Side-chain swaps in a minibinder against a LuxR-type helix-turn-helix protein

An isoleucine near the start of a target helix stood out at this site: in the starting model, four binder side chains gathered around it and its backbone made a hydrogen bond across the interface. The target was an HTH luxR-type domain-containing protein from Actinomycetes.

Target sequence: MVGKPVLDEEDLRLLRLLAAGLPLETVARQLGLSERTVRRRIRAVCDRLGVNAPIQAVVWAVRRGML

Starting binder, 94 residues: QNEMQALFKKLLEKMAKEGNLEEAYKMFLKDGEKFIKNFEKQHPNPSDEVIDEEDDFKDTLEGLFSKDEDFLYNAAARRRARRAARAARRRRRQ

Structure prediction before any mutation:
């Protein structure tokens, strides 16, 4: 069924923390994940958006008012 | 909120207005290194809290700007080693 956005709430929560300039250790702690898992999820977001670096995903979302 | 996070927010707002993500990416990396250098000059005898702020900002830059894991490798490699050493010290003290 269609209706699934390209970025879900978990993705947006991750991007908001990155947009605040929080270090990955802090981001991981707030999400209850390891730093490696955070990097993997960031990579997955980048892949879905067709961008190569995490900052580009953050900028993409900021430009669209999603954060 | 700290000084490094405030500067990052201003840089992010600038990037949000740039049309060329690749060029803004390169400029952001260069500006980030320059900000770290200037921050260190302003804090010649930094407290543990100031050291943590600088380390956190360096980790943020590595995490946000790594395309393949090898970017800024001199600074990032030294940064990772320092974080590991600090974590080991904290475990021994606890």
């Amino acid at each position: 069924m269609v209706g699934k956005p390209v970025l879900d709430e978990e993705d947006l929560r991750l991007l908001r923390l990155l947009a605040a300039g929080l270090p990955l250790e802090t981001v991981a702690r707030q999400l209850g994940l390891s730093e490696r898992t955070v990097r993997r999820r960031i990579r997955a977001v980048c892949d879905r958006l067709g961008v190569n670096a995490p900052i580009q995903a953050v900028v993409w979302a900021v430009r669209r008012g999603m954060l | 909120q700290n000084e490094m996070q405030a500067l990052f927010k201003k840089l992010l707002e600038k990037m949000a207005k740039e049309g060329n993500l690749e060029e803004a990416y390169k400029m952001f990396l260069k500006d980030g290194e320059k900000f770290i250098k200037n921050f260190e000059k302003q804090h010649p005898n930094p407290s543990d809290e100031v050291i943590d702020e600088e380390d956190d900002f360096k980790d943020t830059l590595e995490g946000l700007f790594s395309k393949d894991e090898d970017f800024l490798y001199n600074a990032a490699a030294r940064r990772r080693a320092r974080r590991a050493a600090r974590a080991a010290r904290r475990r021994r003290r606890q």

Along with that isoleucine, Ile55, the binder covered target Leu18 to Gly21 and reached Arg63. All structures, and the effect of every swap, were computed rather than measured. Each round began from the best design so far, called the template.

Round 1. T60L/G63T changed the binder's third helix, where Thr60 hydrogen-bonded to the backbone of target Gly21 and Gly63 grazed target Pro54. The pair was predicted to be beneficial and entered the template. The binder shifted, with Leu60 resting on Gly21, Thr63 meeting target Leu24, and Asp59 forming a salt bridge to target Arg39. Added packing probably outweighed the lost hydrogen bond, though neither swap could be credited alone.

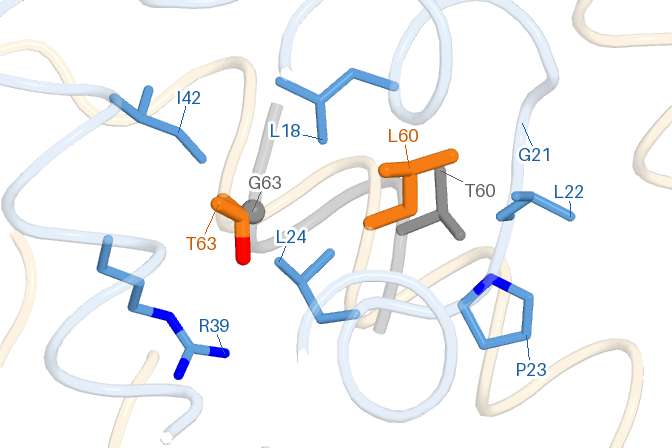
T60L/G63T near target Gly21, Leu24 and Arg39, with old side chains gray, new ones orange and target residues blue. Here and below, any dashes link polar atoms that lie close in one sampled model; the text goes by what most predictions agree on, which may be fewer bonds.

Round 2. L12T/E18A replaced Leu12, which lay against target Ala19 and Val58, and Glu18, which had a backbone hydrogen bond to target Arg63. Together they were expected to hurt. Both new residues only skimmed those partners, and the salt bridge to target Arg39 disappeared. Threonine may have been too short and polar here, but Ala18 could have shared the blame.

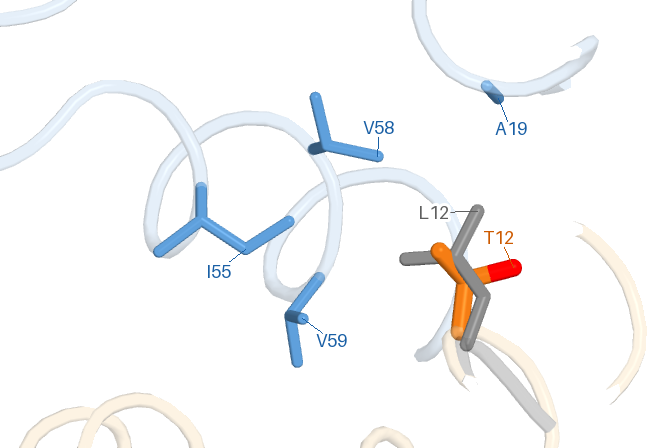
L12T beside target Ala19, Ile55, Val58 and Val59.

Round 3. L64I altered a leucine that touched target Leu18, Pro54 and Ile55 and bonded backbone to backbone with Ile55. The swap was predicted to be deleterious. Isoleucine kept all of these but Leu18, and binder Asp59 lost its salt bridge. Branching closer to the backbone presumably reduced its reach.

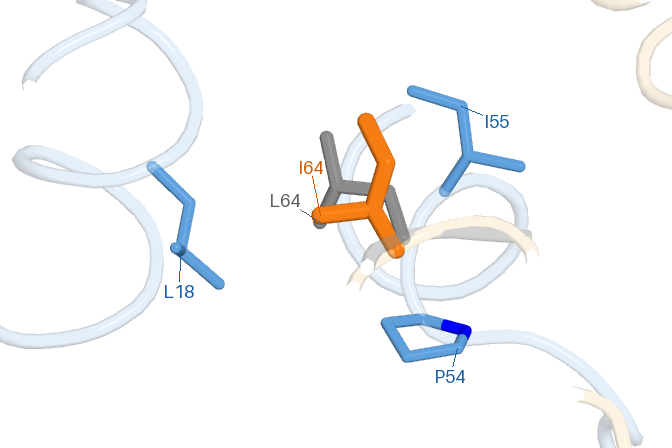
L64I with target Leu18, Pro54 and Ile55.

Round 4. M15Q/R79K changed Met15, which made a backbone hydrogen bond to target Arg63, and Arg79, which lay against target Arg39 despite their like charges. The predicted effect was neutral, so the template stood. Gln15 retained the bond and Lys79 paired with target Glu25, while salt bridges to target Glu35 and Arg39 were lost. Gains and losses may have cancelled.

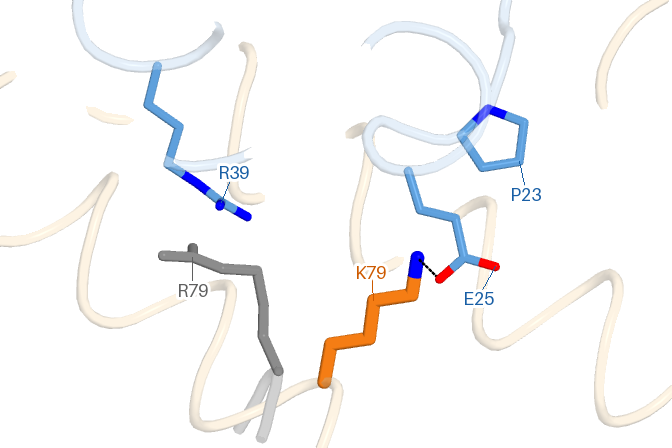
R79K among target Pro23, Glu25 and Arg39.

Round 5. Y25M replaced a second-helix tyrosine that covered target Ala53, Ile55 and Gln56. It was expected to help and was carried forward. Methionine kept Ile55 and Gln56, while binder Leu21 left target Trp60 and binder Phe28 left Ile55. These losses did not explain the gain; perhaps a flexible chain fitted more easily than a rigid ring.

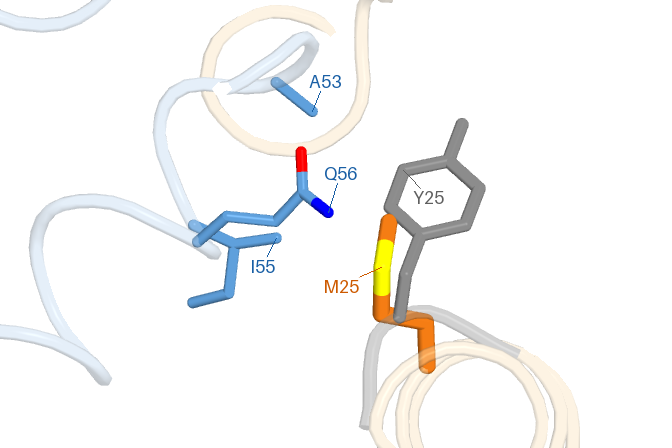
Y25M against target Ala53, Ile55 and Gln56.

Round 6. G19E added a side chain in the loop after the binder's first helix, where glycine had brushed target Arg63. Predicted to be beneficial, it joined the template. Glu19 had no lasting contact with the target, so the cause was unclear, although a stiffer loop or distant attraction to Arg63 was conceivable.

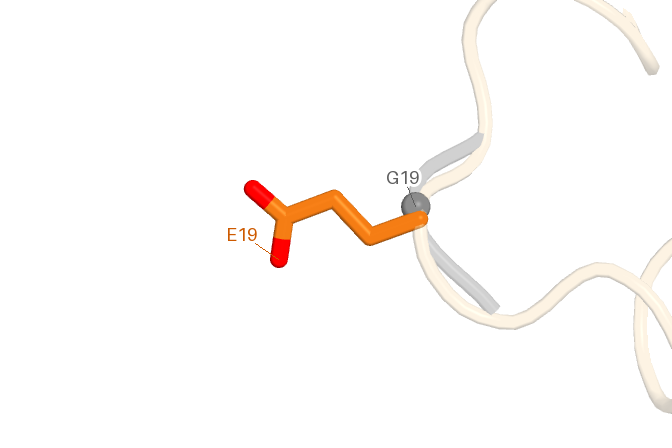
G19E, with no target residue near enough to draw.

Round 7. E18F replaced the neighbouring glutamate, which had the backbone hydrogen bond to target Arg63. This was expected to hurt. The bond survived, leaving no explanation in the contacts. The negative charge may have suited the nearby arginine better than a hydrophobic ring did.

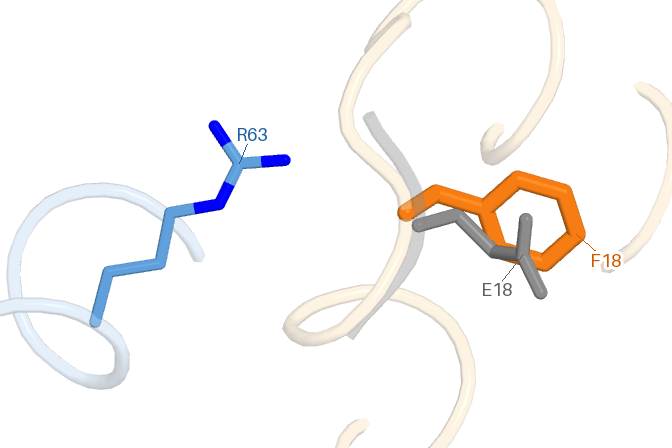
E18F next to target Arg63.

Round 8. L21F/M25Y put two rings on the second helix, where Leu21 touched target Gln56 and Val59, and Met25 touched target Ile55 and Gln56. The combination was predicted to be deleterious. Phe21 kept only Gln56, and Tyr25 only Ile55. Undoing round 5 could have accounted for the decline, so phenylalanine's own effect remained unknown.

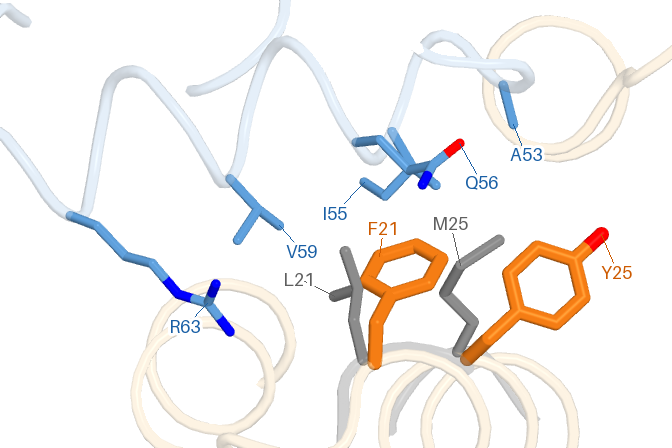
L21F/M25Y facing target Ile55, Gln56 and Val59.

Round 9. S66E changed a loop serine in faint contact with target Arg43, Asn52, Ala53 and Pro54. It was predicted to be neutral and was not kept. Glutamate stayed at the fringe and formed no salt bridge with Arg43, suggesting that little depended on this side chain.

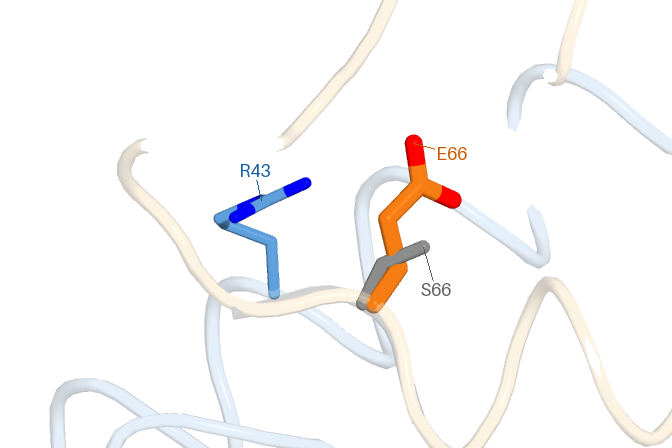
S66E near target Arg43.

Round 10. D59E lengthened the acid that paired with target Arg39 while sitting close to target Glu35. The prediction was neutral, and aspartate stayed. Glutamate had the same attractive and repulsive neighbours, so the extra methylene apparently left the balance intact.

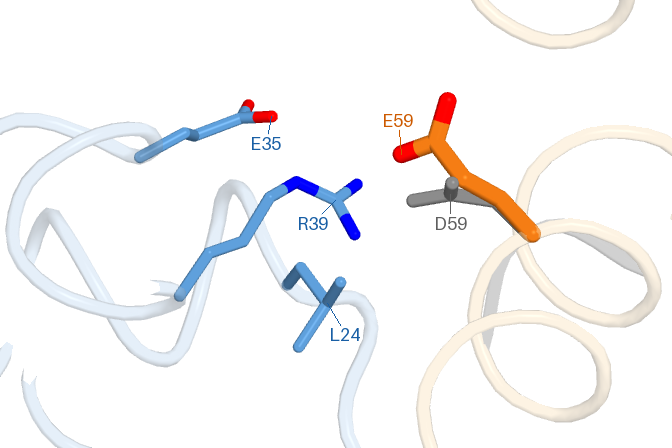
D59E with target Leu24, Glu35 and Arg39.

Round 11. K34A trimmed a second-helix lysine with no persistent target contact. With a neutral effect predicted, the template was unchanged. Alanine found no partner either, as seemed natural for a position outside the interface.

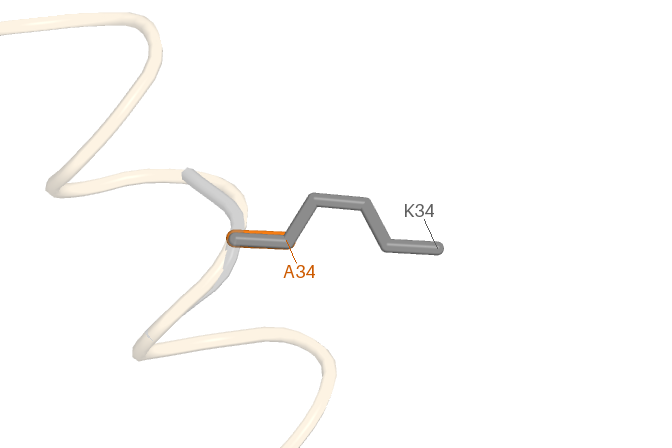
K34A, with no target residue within drawing range.

Round 12. L12W enlarged the first-helix leucine nestled among target Ala19, Val58 and Val62. The swap was expected to hurt badly. Tryptophan hydrogen-bonded to the Ala19 backbone and reached target Ile55, but gave up Val62. Binder Lys9 also lost target Ala20, and binder Ala16 lost target Val62 and Arg63, as though the bulky indole had levered the helix away.

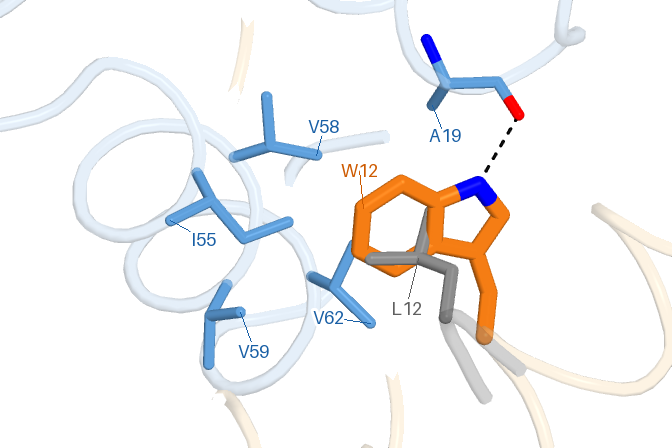
L12W among target Ala19, Ile55, Val58 and Val62.

Round 13. L60E/R79E placed acids where Leu60 covered target Gly21 and Leu24 and where Arg79 leaned on target Arg39. This was predicted to be strongly deleterious. Glu60 lost Leu24, and although Glu79 paired with Arg39, binder Asp59 and Thr63 both lost their bonds to that arginine. Charge on a nonpolar patch, competition for Arg39, or both could have been responsible.

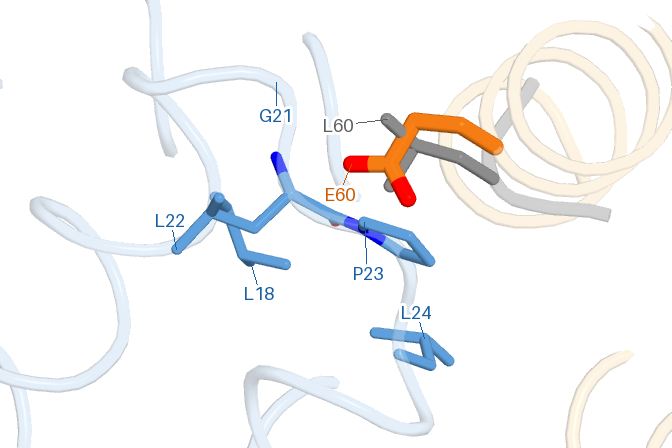
L60E beside target Leu18, Gly21 and Leu24.

Round 14. E69K reversed a fourth-helix charge that only just reached target Arg43. The reversal was predicted to be neutral and was left behind. Lysine made no stable contact, implying that the original encounter had contributed little.

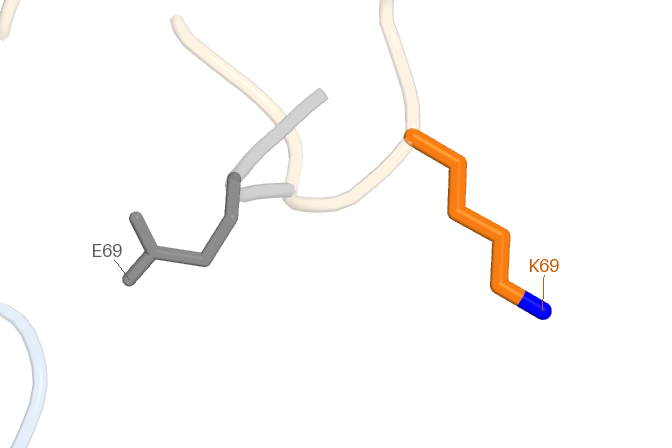
E69K, with the old binder overlaid on the new pose and no target residue close enough to show.

Round 15. F65Y added a hydroxyl to a ring that rested on target Ile55. Its expected effect was neutral, and phenylalanine remained. Tyrosine left Ile55 and merely brushed target Ala53 and Pro54. Among several other rearrangements, binder Phe8 picked up Ile55, which may have compensated.

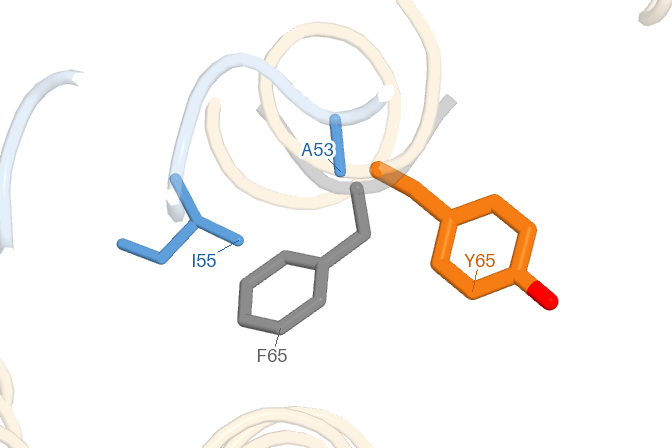
F65Y near target Ala53 and Ile55.

Round 16. R86K exchanged the fourth-helix arginine that formed a salt bridge with target Glu25. This was predicted to be neutral and was not adopted. Lysine made the same bridge, so the positive charge probably mattered more than the group carrying it.

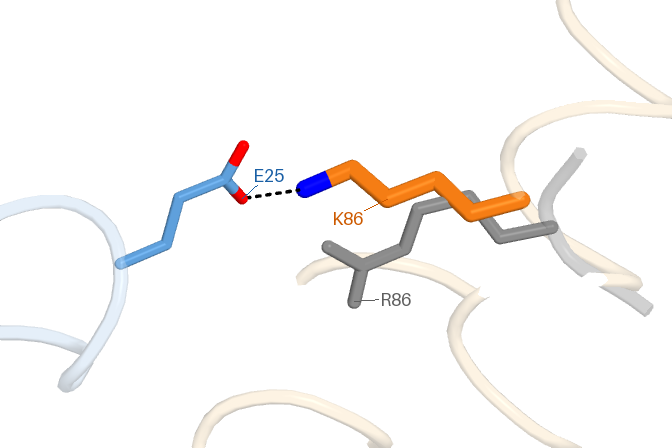
R86K opposite target Glu25.

Round 17. L64E put an acid in place of the leucine lying against target Leu18 and Ile55. A strongly deleterious effect was predicted. Glutamate kept the packing and backbone bond with Ile55 but lost Leu18, and the salt bridge from binder Asp59 broke. Isoleucine had shown both losses too, so the larger penalty plausibly came from burying a charge.

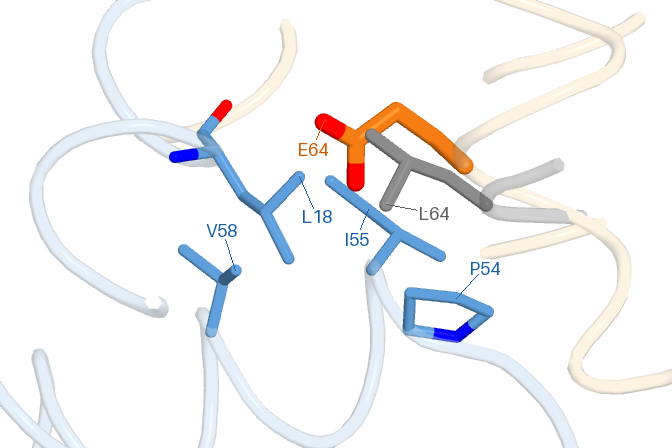
L64E among target Leu18, Pro54, Ile55 and Val58.

The best design was the template from round 6, carrying G19E/Y25M/T60L/G63T. It was predicted to be far better than the start, and its interface was modelled with confidence.

Final sequence: QNEMQALFKKLLEKMAKEENLEEAMKMFLKDGEKFIKNFEKQHPNPSDEVIDEEDDFKDLLETLFSKDEDFLYNAAARRRARRAARAARRRRRQ

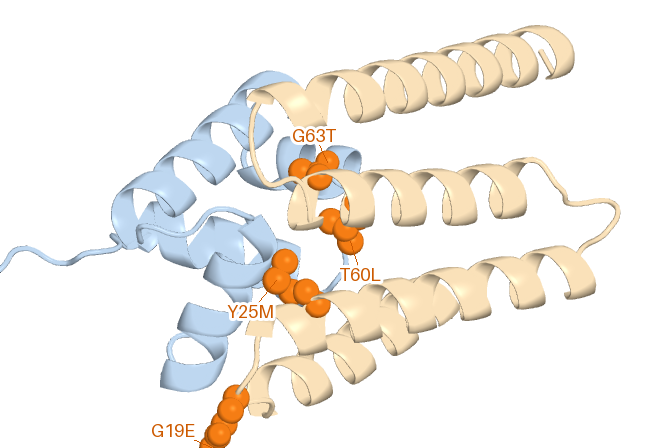
The final complex, with the target pale blue, the binder pale orange and side chains that differ from the start as orange spheres.

The predictions favored medium-sized hydrophobic side chains over the target's nonpolar surface. The clearest cases were binder Leu12 against target Ala19, Val58 and Val62, binder Leu64 spanning target Leu18 and Ile55, and methionine rather than tyrosine at binder position 25. Binder Leu60 and Thr63, favored as a pair, covered target Gly21 and Leu24, while binder Phe8, Met15, Leu21 and Phe65 added further packing.

Around that core, the models preferred glutamates at binder positions 18 and 19, in the loop near target Arg63. They accepted either acid at binder position 59 opposite target Arg39, and either arginine or lysine at 86 opposite target Glu25. Binder positions 34, 66 and 69 tolerated the swaps tried. The things to avoid in the binder were a bulky ring at 12, phenylalanine at 18, β-branching or an acid at 64, and the combinations L12T/E18A and L60E/R79E. A new hydrogen bond or salt bridge did not rescue the designs that gave up packing at 12 or 60.